Tuning a nanobody against a PTS IIB subunit, one step at a time

The target is a PTS sugar transporter subunit IIB from Bacillota, with this sequence: MKPTILVCCASSVATSTIVAGKVREILDDQGFDVEVIQSSFAEMNSKIEMRHPCLIMVTGAVSTPEDIPALVATPFLTGIGKEAIIEKMCEIVGQAVAGK

The starting binder is a nanobody: QVQLVESGGGLVQAGGSLTLSCVASGRLDSTWAVGWFRQAPGKEREFVAAILWSGSETNYADSVKGRFTISRDDAKNTVYLQMNSLKPEETAVYYCAAFNVGAIVTARNALDYWGQGTQVTVSS

Predicted structure:
């Protein structure tokens, strides 16, 4: 079963799509086979319960469950701090692929 | 918790200049970045410029490169956006936002904060 990453952005659907695309591209380049799904803030908890993501990427002020790692996705929009977020993302996904 | 207050907006003629300021209430360190976004009527909010608080990394939207400069004053906990050669299409509400880039988001922590915005109007 391949890991699922949930992308949830406050500002727009276009922002979520940009973040999801960058996440897919980076993880494909690292050789990870993952599923990336998008969510509105309103649908986030329902999608978490249905899909059990290993990682949540967020923008905006939102609370996420404590048992699922979450990373701020804003560096993918601004280009600032992108390397640190990519490193953390790959670490978390790598642990999920390895069987947790 | 960080609160952000923008100032310096106003009316300016095309080709003119403005300096926007964003003052943060909390102390920022090298794990924070501050950026400017703008939203024109009927359009989505778009990225303008951002700076890592260390000063070591900046980024600009292609549409403003060479005309806008982002900078910071650590002692005043303030970020500036110098806008030169302004165009009418740059009329928008400009928002300051602060982001902690060194922390993992948890259920009770928000990692980005936004100001209420300052209006910039560029007349042709």

Every structure and every outcome below was computed by a structure prediction model, and none has been tested in the laboratory.

The first step is a single mutation, alanine 110 to glutamate, and it is predicted to be harmless, neither raising nor lowering affinity. Residues are numbered straight along each chain, so this one falls late in CDR3, the nanobody's longest binding loop. Alanine 110 rests against the target's Ala61, while glutamate 110 makes no lasting contact. The small alanine contact probably contributes little. With no gain to carry forward, the starting design remains the parent sequence.

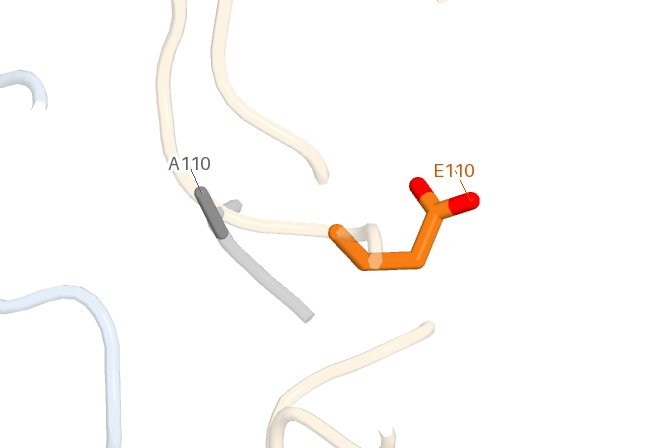
Alanine 110 to glutamate, with the old side chain in gray, the new one in orange and the old binder laid onto the new pose; target residues are blue in these close-ups, but none is near enough to be drawn here. These views use one predicted model apiece and draw its polar contacts as dashes; the text goes by what most predictions agree on, which may be fewer bonds.

The second step makes two mutations in CDR3, alanine 103 to glycine and asparagine 109 to glycine. Predicted affinity is much higher, and both are carried into the parent sequence. Glycine 103 now brushes the target's Leu71 and Ile85, where alanine had no lasting contact. Glycine 109 grazes Val62 just as asparagine did. Nearby, the binder's alanine 50 gains a contact with Ile80 while alanine 33 loses its own. These small shifts do not explain so large a gain, and the two glycines arrived together, so neither can be given the credit.

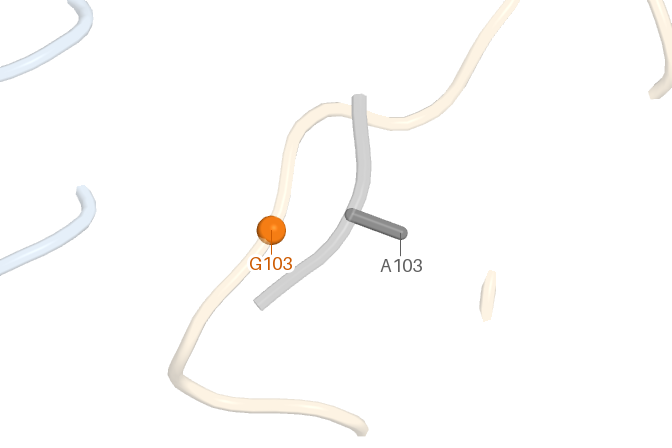
Alanine 103 to glycine, with no target residue near enough to be drawn.

Next comes valine 105 to tyrosine, in the middle of CDR3. It is computed to be unfavorable, and the parent sequence keeps its valine. Valine 105 lightly touches the target's Ala70 and Leu71, on a strand. Tyrosine 105 sits more firmly against Ala70 but no longer reaches Leu71. A larger, more polar side chain may suit this greasy spot less well, though the contacts alone do not settle it.

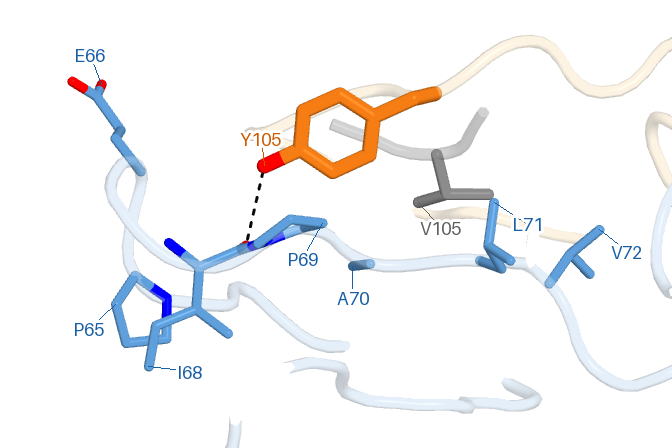
Valine 105 to tyrosine, near the target's Pro65, Glu66, Ile68, Pro69, Ala70, Leu71 and Val72.

Phenylalanine 99 to tyrosine, near the start of CDR3, is predicted to be helpful, and the tyrosine joins the parent sequence. Both side chains rest against the target's Thr74, Pro75 and Thr78. Tyrosine adds hydrogen bonds to Thr78 and to the backbone of Ile80. The likely reason is its hydroxyl group, the only difference between the two side chains: the aromatic ring keeps its contacts and polar partners are satisfied as well.

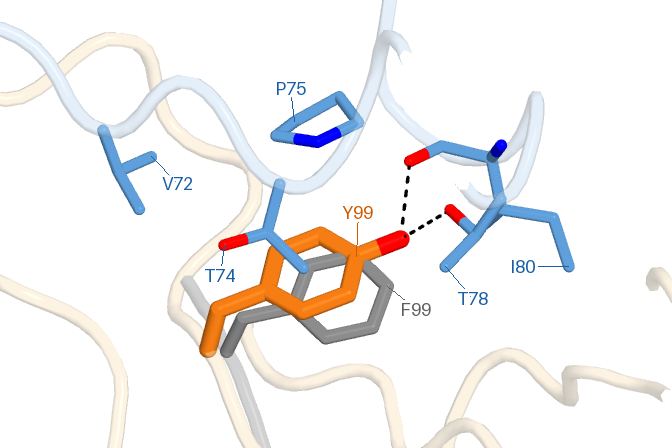
Phenylalanine 99 to tyrosine, near the target's Val72, Thr74, Pro75, Thr78 and Ile80.

With alanine 107 to phenylalanine, also in CDR3, predicted affinity is higher again, and the mutation is carried forward. Alanine 107 touches only the target's Glu66. Phenylalanine 107 covers Glu66, Ile68 and Pro69, and its backbone pairs with that of Glu66. Elsewhere, the binder's threonine 106 settles against Ala70, and aspartate 112 gains a hydrogen bond to the backbone of Ala61. Size is the probable reason, since alanine is too short to cover much of this surface.

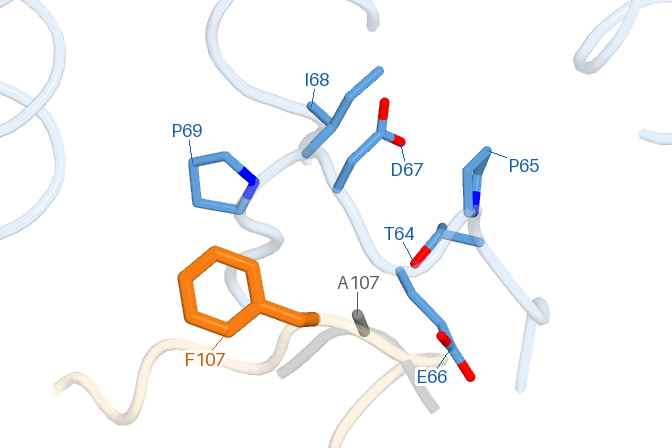
Alanine 107 to phenylalanine, near the target's Thr64, Pro65, Glu66, Asp67, Ile68 and Pro69.

Leucine 111 to tryptophan, toward the end of CDR3, is computed to be unfavorable, so the leucine stays. Leucine 111 sits against the target's Val72, whereas tryptophan 111 lies against Ala61 instead. Two backbone pairings appear, from arginine 108 to Thr64 and from aspartate 112 to Gly60, but aspartate 112 loses its hydrogen bonds to Thr59 and to the backbone of Ala61. Tryptophan is probably too bulky to take leucine's place beside Val72.

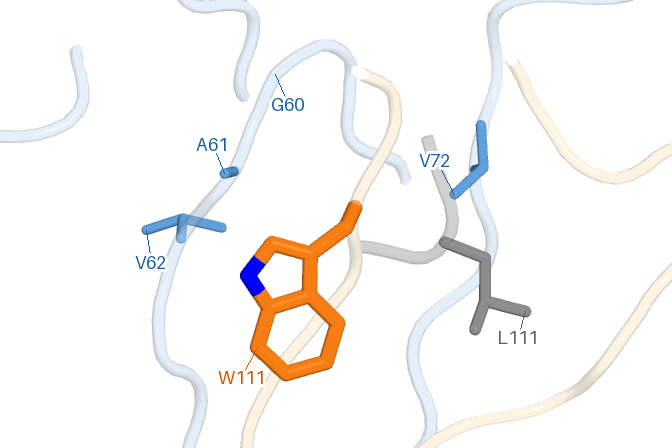
Leucine 111 to tryptophan, near the target's Gly60, Ala61, Val62 and Val72.

Position 103 comes up again, this time as glycine 103 to leucine. Predicted affinity is lower, and glycine remains in the parent sequence. Glycine 103 skims the target's Leu71, Ala84, Ile85 and Lys88. Leucine 103 keeps no lasting contact at all, and its neighbors suffer too: valine 105 comes away from Pro69 and threonine 106 from Ala70. The extra bulk may hold this part of the loop off the target.

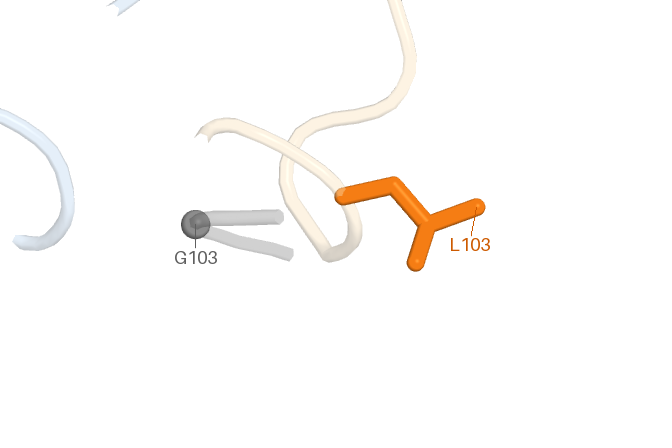
Glycine 103 to leucine, with the old binder laid onto the new pose and no target residue near enough to be drawn.

Phenylalanine 107 to leucine leaves predicted affinity essentially unchanged, and the parent sequence stays as it is. Leucine 107 keeps the backbone pairing with the target's Glu66 and still rests against that residue, but gives up Ile68 and Pro69. Meanwhile, the binder's tryptophan 114 gains contact with Ala61. An aromatic ring does not seem to be essential here.

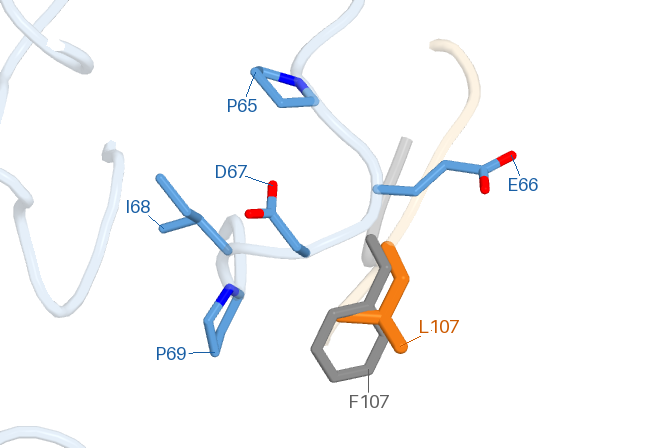
Phenylalanine 107 to leucine, near the target's Pro65, Glu66, Asp67, Ile68 and Pro69.

One position along, arginine 108 to lysine is predicted to be harmless, with no gain to carry forward. Arginine 108 lies against the target's Glu66 and forms a salt bridge with it, and lysine 108 does both. Since the two side chains carry the same positive charge, a near tie is unsurprising.

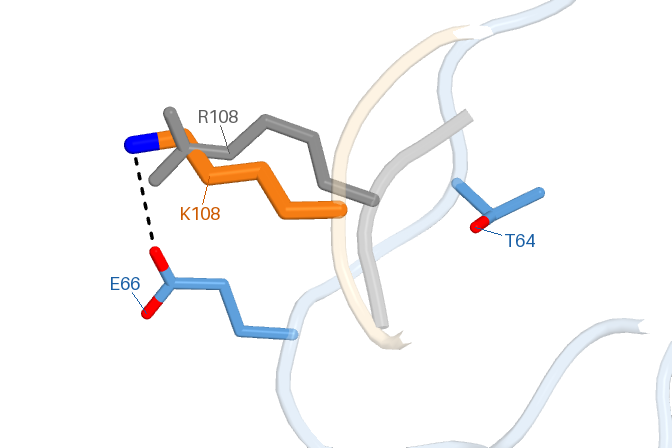
Arginine 108 to lysine, near the target's Thr64 and Glu66.

A third side chain is tried at position 107 with phenylalanine 107 to arginine. It too is computed to be neutral, and phenylalanine stays. Arginine 107 keeps the backbone pairing with the target's Glu66 and the contacts with Glu66 and Pro69, losing only Ile68. In the framework, glutamate 44 gains a hydrogen bond to the backbone of Ala14. This edge of the interface appears to accept a greasy or a charged side chain, provided it is larger than alanine.

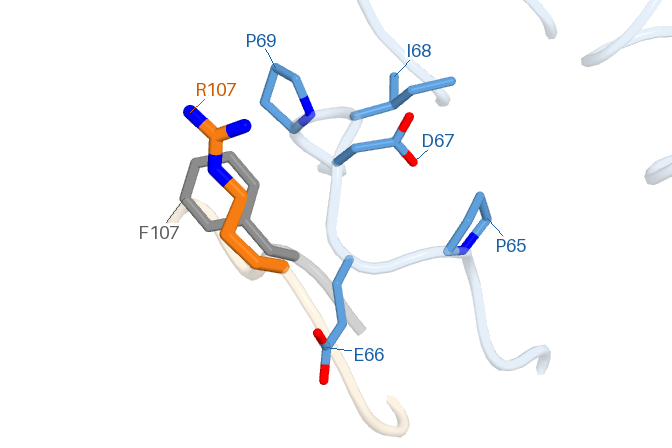
Phenylalanine 107 to arginine, near the target's Pro65, Glu66, Asp67, Ile68 and Pro69.

The next step pairs glutamate 57 to threonine, in CDR2, with glycine 103 to aspartate, in CDR3. Together they are predicted to be harmful, and neither is kept. Threonine 57 still rests against the target's Ile80, as glutamate did. Aspartate 103 has no lasting contact, while glycine had brushed several residues. Isoleucine 104 gains contacts with Val72, Ala84 and Ile85, but asparagine 59 comes away from Ile80 and aspartate 112 loses its hydrogen bond to Thr59. The pair cannot be separated here, though leucine at position 103 was also predicted to be worse than glycine.

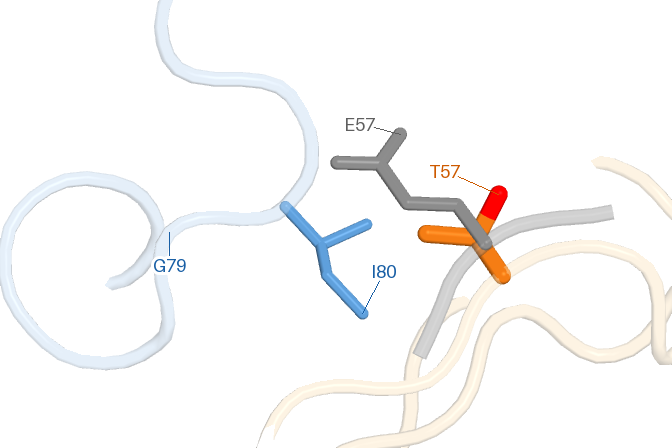
Glutamate 57 to threonine, near the target's Gly79 and Ile80.

Another pair follows: asparagine 59 to leucine, in CDR2, and tyrosine 99 to methionine, in CDR3. Predicted affinity is much lower, and the parent sequence is unchanged. Asparagine 59 hydrogen-bonds to the backbone of the target's Thr78 and rests against Ile80, and tyrosine 99 holds Thr78 and the backbone of Ile80. In the double mutant, neither new side chain is placed with any confidence. Swapping two polar groups for greasy ones plausibly costs those hydrogen bonds, but the share owed to each mutation is unknown.

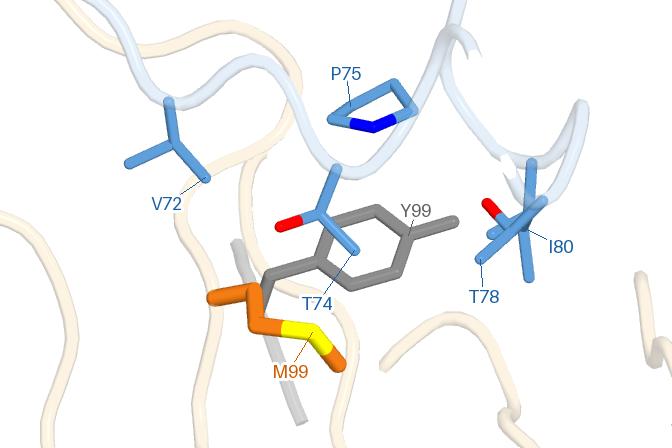
Tyrosine 99 to methionine, near the target's Val72, Thr74, Pro75, Thr78 and Ile80.

Glutamate 57 to glycine tests that CDR2 position alone, and predicted affinity holds level. The parent sequence retains glutamate. Its contact with the target's Ile80 shrinks to a graze, and a few CDR3 contacts fade, including the backbone pairing of phenylalanine 107 with Glu66. The side chain at position 57 probably adds little.

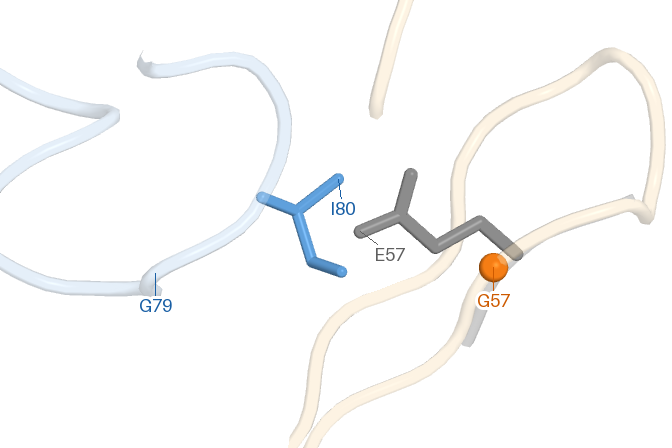
Glutamate 57 to glycine, near the target's Gly79 and Ile80.

Alanine 110 to leucine and aspartate 112 to asparagine, both late in CDR3, are tried together and computed to be strongly unfavorable. Neither is carried forward. Leucine 110 still sits against the target's Ala61. Aspartate 112 hydrogen-bonds to Thr59, Thr74 and the backbones of Gly60 and Ala61; asparagine keeps the bonds to Thr74 and the Gly60 backbone, and its own backbone pairs with Ala61. Farther away, glutamate 44 loses its hydrogen bond to Ser12. So much contact survives that the size of the drop is not really explained, and the two mutations cannot be told apart.

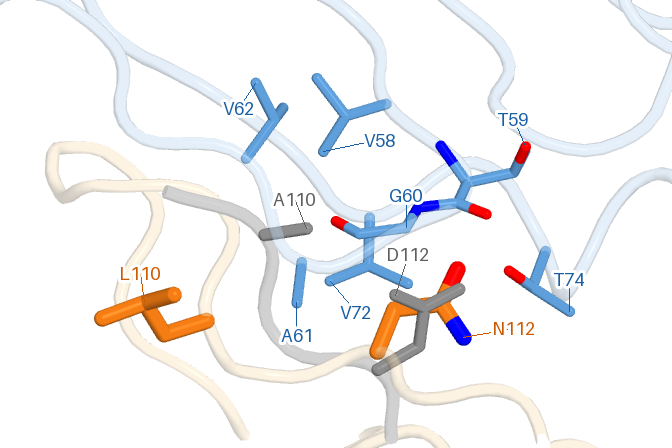
Alanine 110 to leucine and aspartate 112 to asparagine, near the target's Val58, Thr59, Gly60, Ala61, Val62, Val72 and Thr74.

Arginine 108 to histidine is predicted to be harmless, again without a gain, so arginine stays. Histidine 108 still touches the target's Glu66 but no longer forms the salt bridge. That bridge, then, seems to add little to predicted affinity.

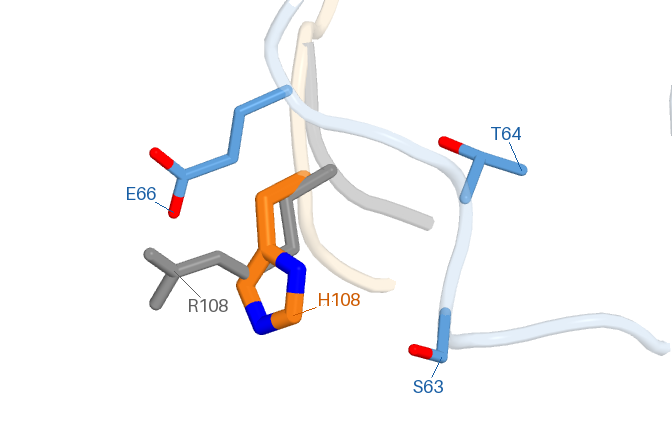
Arginine 108 to histidine, near the target's Ser63, Thr64 and Glu66.

Tyrosine 99 to tryptophan is combined with aspartate 112 to tyrosine, and predicted affinity falls sharply. The parent sequence stands. Tryptophan 99 touches the target's Val72, Thr74 and Thr78 but loses Pro75 and both hydrogen bonds. Tyrosine 112 spreads over more residues, yet of aspartate's hydrogen bonds it keeps only the one to Thr74. Framework phenylalanine 37 also loses Leu77 and Thr78. Lost hydrogen bonding is a likely factor, but the blame cannot be divided.

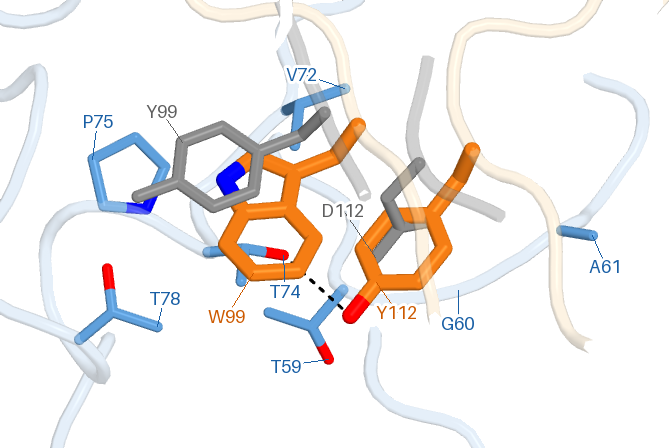
Tyrosine 99 to tryptophan and aspartate 112 to tyrosine, near the target's Thr59, Gly60, Ala61, Val72, Thr74, Pro75 and Thr78.

The best design overall is therefore the parent sequence reached with alanine 107 to phenylalanine. It differs from the start by glycines 103 and 109, tyrosine 99 and phenylalanine 107, and its predicted affinity is much higher: QVQLVESGGGLVQAGGSLTLSCVASGRLDSTWAVGWFRQAPGKEREFVAAILWSGSETNYADSVKGRFTISRDDAKNTVYLQMNSLKPEETAVYYCAAYNVGGIVTFRGALDYWGQGTQVTVSS

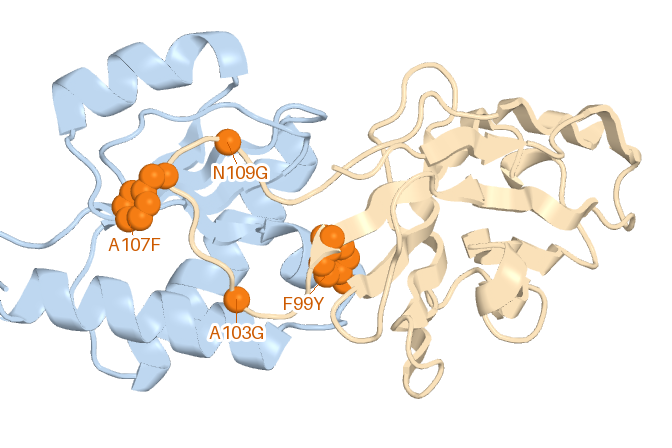
The whole final complex, with the target in pale blue, the binder in pale orange and the side chains that differ from the start as orange spheres.

What does this target want from a binder? The predictions favor a greasy patch against its Thr78 and Ile80, supplied here by phenylalanines 37 and 47, alanine 50 and leucine 52, with polar groups at its edge. Position 99 carries much of this: an aromatic ring with a hydroxyl is predicted to beat the ring alone, and the steps that replaced tyrosine with methionine or tryptophan fared badly, though each had a partner mutation. Asparagine 59 and aspartate 112 also look worth keeping for their hydrogen bonds, with the same doubt, since neither was changed alone.

Along the target's strand at Ala70 to Val72, the predictions favor medium-sized greasy side chains, valine at 105 and leucine at 111, over large aromatic ones. Position 103 is best left as glycine: leucine is predicted to be worse, and aspartate was too, in a pair. Near Glu66, position 107 wants something larger than alanine, but phenylalanine, leucine and arginine come out alike. Positions 57 and 108 are tolerant, and so was 110 when glutamate was tried in the starting design. What to avoid, then, is bulk at 103 and 111, and trading away the polar groups at 59, 99 and 112.